# A helical minibinder against an avian MAGE domain

The starting design was a 94-residue minibinder with three helices, modelled against a MAGE domain-containing protein from Neognathae.

Target sequence: MGLLLVILSFIFMKGNSVKDSAVWEFLHRLRVYPGKQHSVFGDVRKLVTEEFVRQKYLEITPIPLTDPPEFKYQWGPRAQKETSKMDVLKFVAKDPTFWASQYAEAQGRC

Starting design: SDEEEEEAKELFLIVVALIFILLALVKQFKKIARKGKNEEEKEEIKRMLRNFLSVLGEEFSEYKKIADELDDEDAESLSERIKKVKKAVKEVLQ

In silico complex, binder last:
Amino acid sequence: MGLLLVILSFIFMKGNSVKDSAVWEFLHRLRVYPGKQHSVFGDVRKLVTEEFVRQKYLEITPIPLTDPPEFKYQWGPRAQKETSKMDVLKFVAKDPTFWASQYAEAQGRC
Amino acid sequence: SDEEEEEAKELFLIVVALIFILLALVKQFKKIARKGKNEEEKEEIKRMLRNFLSVLGEEFSEYKKIADELDDEDAESLSERIKKVKKAVKEVLQ
Repeated sequence: MGLLLVILSFIFMKGNSVKDSAVWEFLHRLRVYPGKQHSVFGDVRKLVTEEFVRQKYLEITPIPLTDPPEFKYQWGPRAQKETSKMDVLKFVAKDPTFWASQYAEAQGRC
Repeated sequence: SDEEEEEAKELFLIVVALIFILLALVKQFKKIARKGKNEEEKEEIKRMLRNFLSVLGEEFSEYKKIADELDDEDAESLSERIKKVKKAVKEVLQ
């Protein structure tokens, strides 16, 4: 699914964890609006908050000591199993020197 | 600066995501066109293509401002990807 790959790429670029608000701000810049049916993506709010989480592609956890409670997204175990960080880099980047820290992480376990 | 580098990477991803959205819409249009009918759905996709193409131009312009400051070679690669997607979109819109 194309939307999933875009969201996984965003999370990876932001350091493997990203606030819920940042995900929605990013999607808003792509003219992807919660509460509207998108002809390509359908119900994006449901996909991101429910289906991708339920299917273990995304993991949502609360950020401690926040009031009101804030949440963050990370790659879920299914995304980690099925998607490599190298595949994400092939999708988004052509220049390994500009993305050197991401390439090092994608190639190694360090 | 490191902050400008992070902004450039974020803008780069936004532009890449917009290219992907445009390609997905072109693919969806071609799938619907093969089925024949449904002019309303075709026109909806054309409207979305025009909108996202405009957004792509705006976001790439912002990216280039930062990339020029950083002497970033990725701008040329991205420009080539944009040219390809624009060609595919224009074939649909004509």

Binder helix 1 lay across a hydrophobic surface that included target F10, F26, L30, F91 and V92, with its early turns beside target F98 and W99. Helix 2 faced target R29, R31 and the loop around V40, while helix 3 reached target F91 and W99. Nothing was measured in the lab: the structures and the effect of every mutation were computed.

Each candidate was compared with the parent sequence, the best design up to that point. Mutated positions always belong to the binder.

## Helix 1 and the neighbouring face of helix 2

The first candidate combined K to R at position 9, L to P at 13 and E to M at 59, for a predicted loss in affinity. No reliable bound structure emerged. L13 had sat among target S9, F10, F26 and V92, and proline may have distorted the helix there, although K9's hydrogen bonds and E59's salt bridge to target R29 were also at stake.

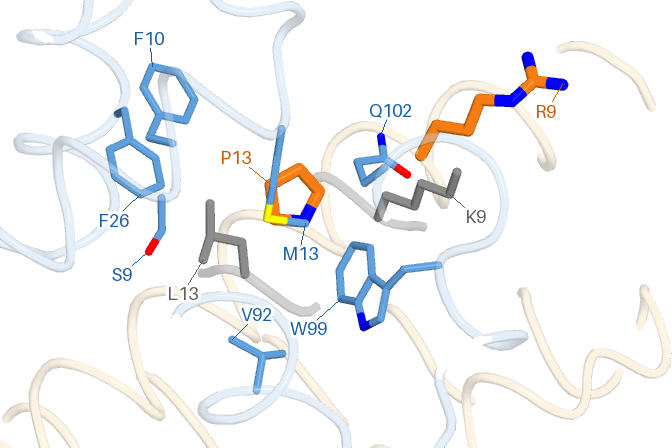
L to P at 13 and K to R at 9 near target F10, F26 and W99, with old side chains gray, new ones orange and target residues blue. Dashes in these pictures mark polar contacts in a single prediction; a bond that most other predictions lack is treated as absent in the text.

I to M at position 21 with N to Y at 51 left predicted affinity about the same. M21 kept isoleucine's contact with target F41 but not L30, while Y51 settled against target R31, which asparagine had only grazed. These shifts may have cancelled, and the parent sequence stayed.

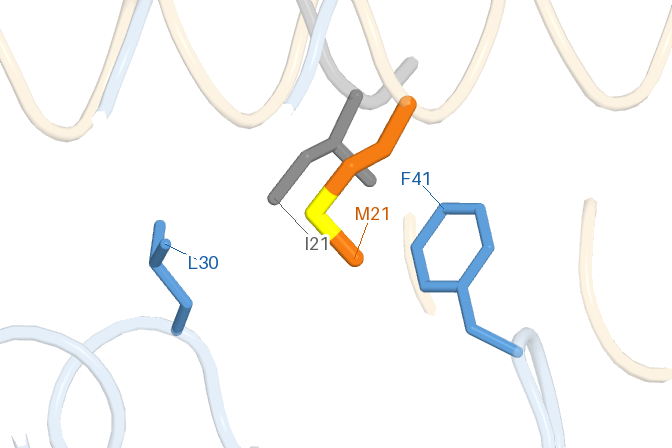
I to M at 21, with target L30 and F41.

E to D at position 10, S to E at 54 and E to K at 58 brought a predicted gain and were carried forward. The shorter D10 kept the salt bridge to target K14 but left target M13. Position 58 lost its bridge to target R31, and E54 found no lasting partner, so the contacts do not explain the improvement.

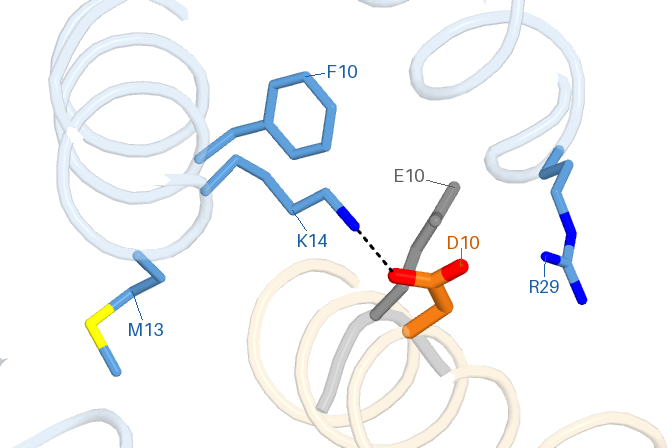
E to D at 10, with target M13 and K14.

Next came F to M at position 12 and A to F at 24, which were expected to enhance affinity and entered the parent sequence. Flexible M12 exchanged target V92 for F98 while staying against A93 and W99. F24 reached target V40 and F41, where alanine had made no stable contact. Covering that hydrophobic loop plausibly helped, though neither mutation was tested alone.

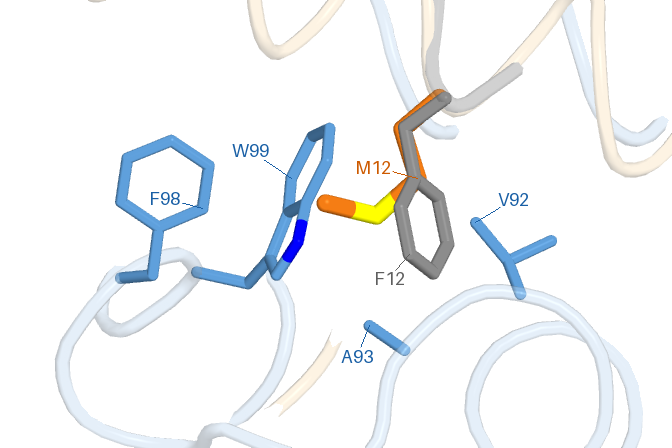
F to M at 12, with target V92, A93, F98 and W99.

With F to E at position 20 and S to T at 77, the prediction hardly moved, and neither was kept. E20 still lay against target V6 and F91, and T77 made fuller contact with target K94. The aromatic ring at 20 appeared dispensable.

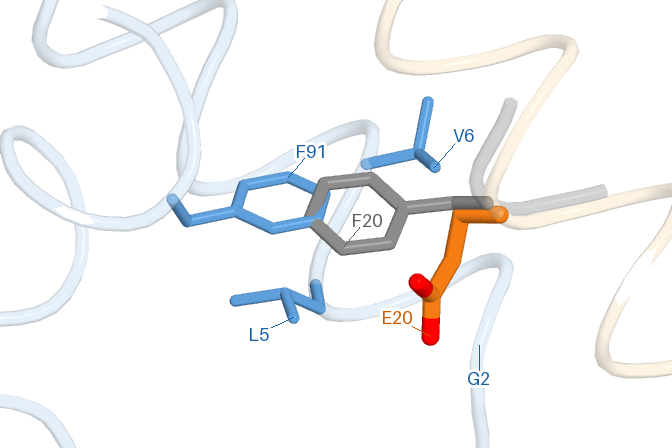
F to E at 20, with target V6 and F91.

## The central hydrophobic surface and its borders

M to F at position 12, I to F at 14, L to W at 25 and E to S at 44 produced a large predicted loss. The binder could no longer be placed confidently. Earlier parent sequences had accommodated F12, so crowding seems likelier at 14, beside target F26 and R29, or at 25, beside target V40. E44's contact with target S39 was also at risk.

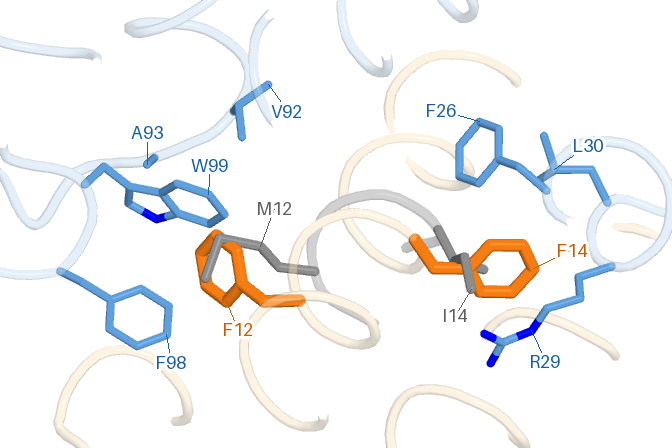
M to F at 12 and I to F at 14, with target F26, R29, F98 and W99.

A to S at position 8, E to L at 44, E to L at 59 and L to K at 70 were expected to reduce affinity sharply. No dependable complex was obtained. A8 and L70 had only brushed target F98, and E44 had rested on target S39. Leucine could not replace E59's salt bridge to target R29, one possible cause among several.

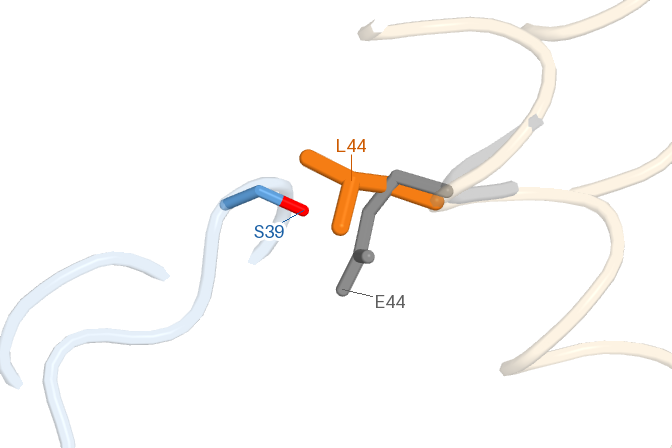
E to L at 44, overlaid on the parent sequence's pose, with target S39.

V to A at position 16, F to G at 20, R to K at 47 and V to A at 55 gave a predicted gain, making this the new parent sequence. A16 retained target V92, G20 nearly lost contact, A55 stayed against target R31, and K47 remained unengaged. Meanwhile binder L13 gained target F10 and F26, and N51 gained a backbone hydrogen bond with target R31. Smaller side chains may have let the helices seat better.

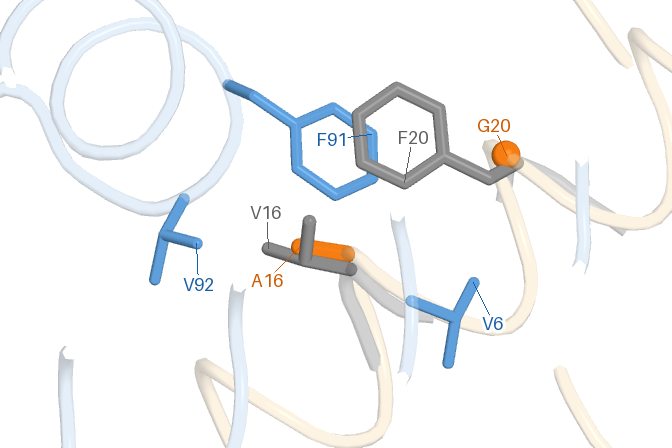
F to G at 20 and V to A at 16, with target V6, F91 and V92.

A large predicted loss followed K to H at position 9, D to F at 10, L to A at 13 and E to A at 54. The binding arrangement became uncertain. Alanine probably could not fill L13's place among target F10, M13, F26 and V92. The acids that had paired with target K14 and R31 were gone too, as was the lysine beside target F98.

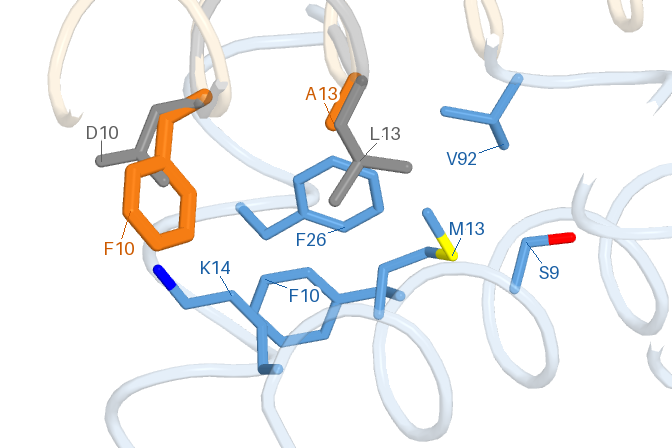
L to A at 13 and D to F at 10, overlaid on the parent sequence's pose, with target F10, K14 and F26.

M to S at position 12, L to F at 13, F to T at 24 and F to W at 52 were expected to weaken binding greatly. S12 gave up target A93 and F98, and T24 lost target G2 and F41. F13 still occupied the central site, while W52 hydrogen-bonded to the backbone of target L30 but left V32. Shrinking two hydrophobic side chains likely contributed.

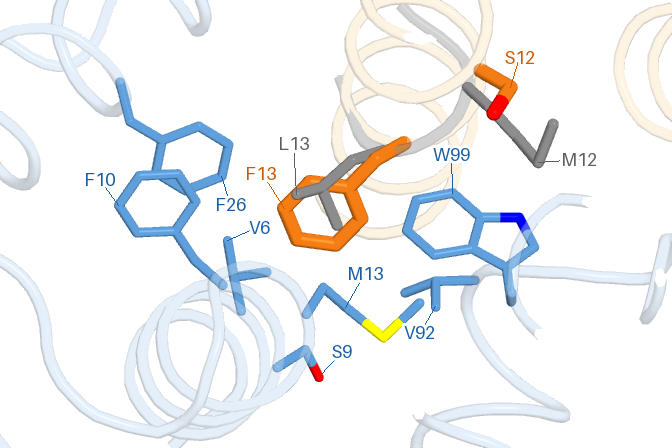
L to F at 13 and M to S at 12, with target F10, F26, V92 and W99.

## Around target L30, R31 and V40

The candidate with I to G at position 45 and N to L at 51 showed a steep predicted loss. The binder shifted to a different pose. G45 lost target V40, and L51 touched target R31 without asparagine's hydrogen bonds. Those bonds may have come to matter: the tolerated tyrosine had been tried before they appeared.

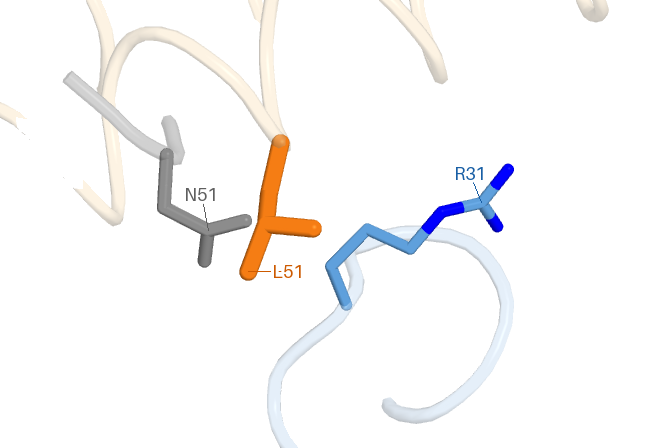
N to L at 51, with target R31.

L to F at position 13, F to R at 24, I to L at 45 and A to K at 55 also lowered predicted affinity greatly. F13 kept leucine's partners and added target S9, but R24 lost target F41 and L45 scarcely reached V40. K55 put a positive charge beside target R31, so repulsion may have compounded the thinner loop contacts.

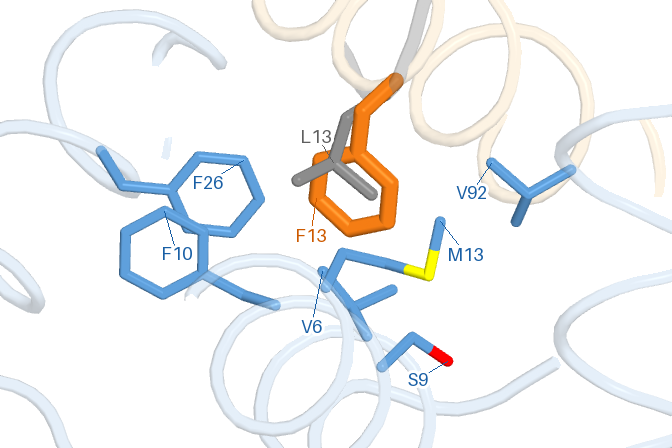
L to F at 13, with target S9, F10, M13, F26 and V92.

For A to Y at position 17 with L to V at 18, the result was a large predicted loss. No convincing docked structure remained. A17 had fitted against target V6 and L30, probably leaving too little room for tyrosine, and the shorter valine may have weakened L18's contact with target L30.

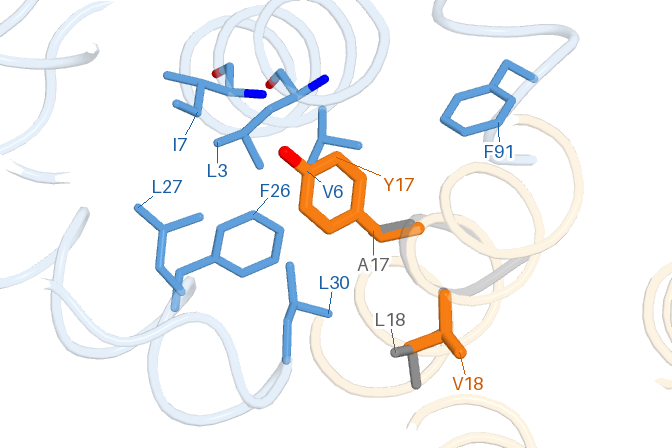
A to Y at 17 and L to V at 18, overlaid on the parent sequence's pose, with target V6 and L30.

K to F at position 9, I to Q at 14, L to V at 18 and I to F at 21 were expected to cut affinity severely. Again the pose was unresolved. I14, L18 and I21 had all touched target L30, so changing their polarity and shape together may have spoiled that fit. Phenylalanine also lacked the amine with which K9 had bonded to the backbone of target F98.

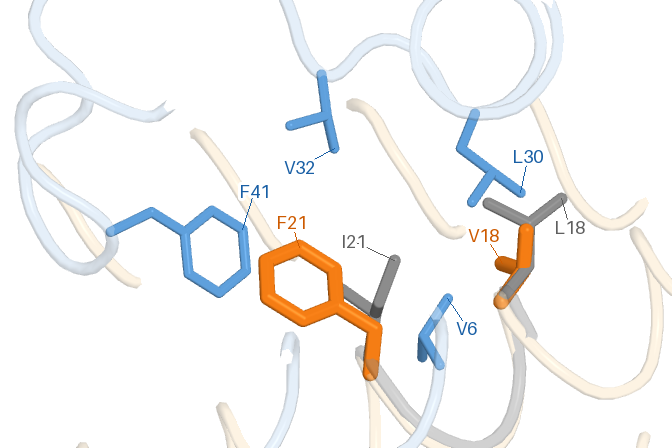
I to F at 21 and L to V at 18, overlaid on the parent sequence's pose, with target L30 and F41.

## The charged rim and nearby packing

A to L at position 8, I to V at 14, E to D at 54 and S to D at 77 yielded a predicted gain and joined the parent sequence. L8 newly reached target F98, and D77 closed on target K94. V14 preserved contacts with target F26, R29 and L30, as D54 did the salt bridge to target R31. The added contacts may have outweighed the loss of K9's hydrogen bond.

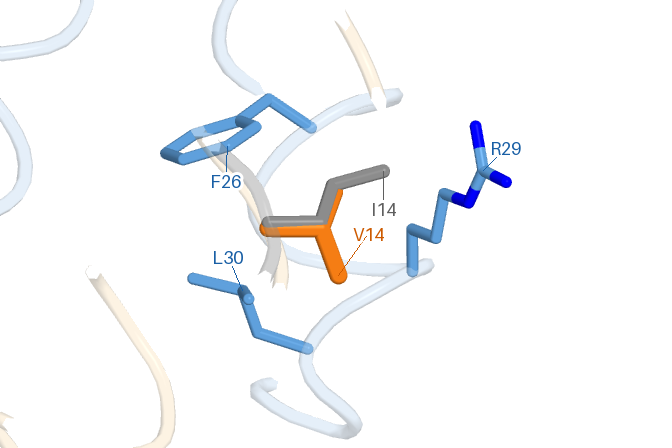
I to V at 14, with target F26, R29 and L30.

D to E at position 10, N to I at 51 and F to L at 52 caused a large predicted loss. E10 added a salt bridge to target R29, but I51 lost the hydrogen bonds to target R31, and L52 no longer reached target V32 or F41. The helix 2 losses are the more natural explanation.

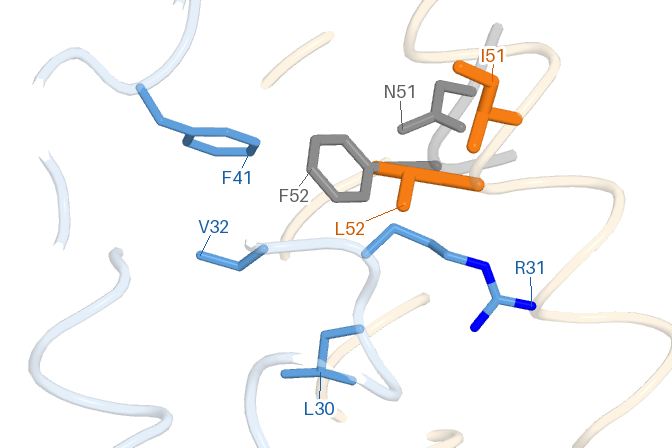
F to L at 52 and N to I at 51, with target R31, V32 and F41.

D to E at position 10, L to I at 11 and A to S at 16 were expected to reduce affinity substantially. E10 bridged target K14 and R29, I11 remained marginal, and S16 kept alanine's neighbours, target F91 and V92. A hydroxyl may be costly on that nonpolar surface, but the contacts offer no clear explanation.

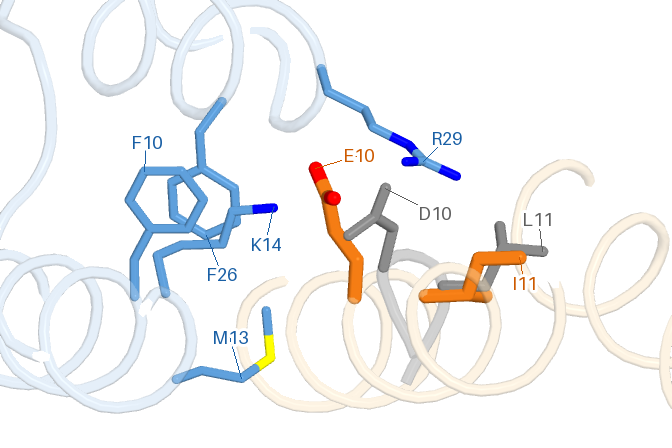
D to E at 10 and L to I at 11, with target M13, K14 and R29.

E to K at position 44 and V to I at 92 were predicted to be roughly neutral and were not adopted. K44 still rested on target S39, suggesting that the sign of its charge mattered little. Binder position 92 had no consistent target contact before or after.

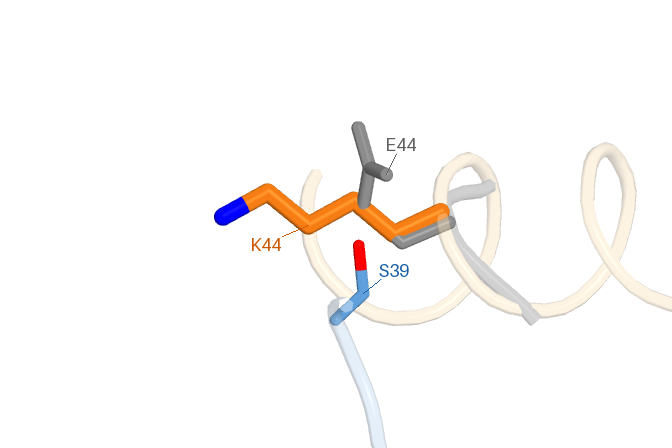
E to K at 44, with target S39.

A to V at position 17, F to L at 24, M to L at 48 and E to I at 59 led to a large predicted loss. V17 added target F26, but L24 lost its target contacts, L48 left target F41, and I59 gave up the salt bridge to target R29. Uncovering the loop and removing that charge pair probably both hurt.

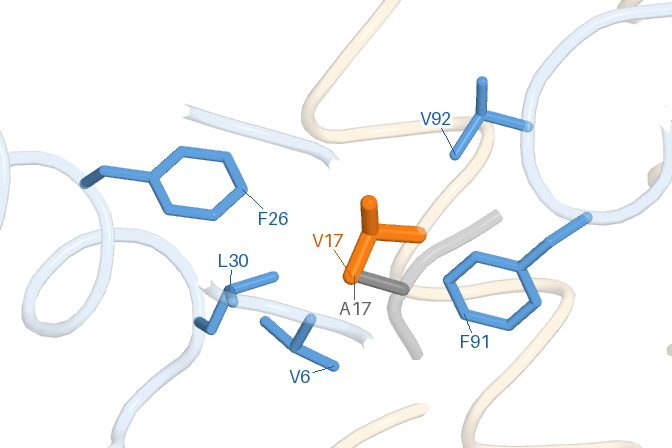
A to V at 17, with target V6, F26 and L30.

## What this target wants from a binder

The best design came from the candidate that introduced L8, V14, D54 and D77, and also carried D10, M12, A16, G20, F24, K47, A55 and K58. Its interface was confidently modelled, and its predicted affinity was far above that of the start.

Final design: SDEEEEELKDLMLVVAALIGILLFLVKQFKKIARKGKNEEEKEEIKKMLRNFLDALGKEFSEYKKIADELDDEDAEDLSERIKKVKKAVKEVLQ

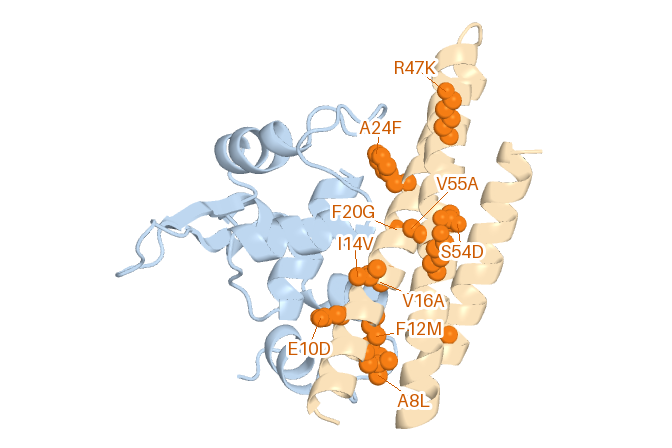
The final complex, with the target pale blue, the binder pale orange and side chains changed from the start as orange spheres.

Because mutations came in groups, the preferences at individual positions are inferences. The predictions favor a closely fitted, nonpolar helix 1: leucine at 13 against target F10, M13 and V92, valine or isoleucine at 14, and leucine at 18 beside target L30. Small residues suit 16 and 17, and 20 needs no ring. Binder L8, K9 and M12 cover the patch at target F98 and W99, while F24, I45, M48 and F52 cover the loop at target V40 and F41.

Around the rim, they favor acids at 10, 54 and 59, facing target K14, R31 and R29 respectively, and asparagine at 51 to hydrogen-bond with target R31. They disfavor replacing L13 or F24, enlarging A17, putting an aliphatic residue at 51 or 59, or placing lysine at 55. An extra salt bridge was not enough to offset other changes, so the modelled fit of the hydrophobic faces deserves protection first.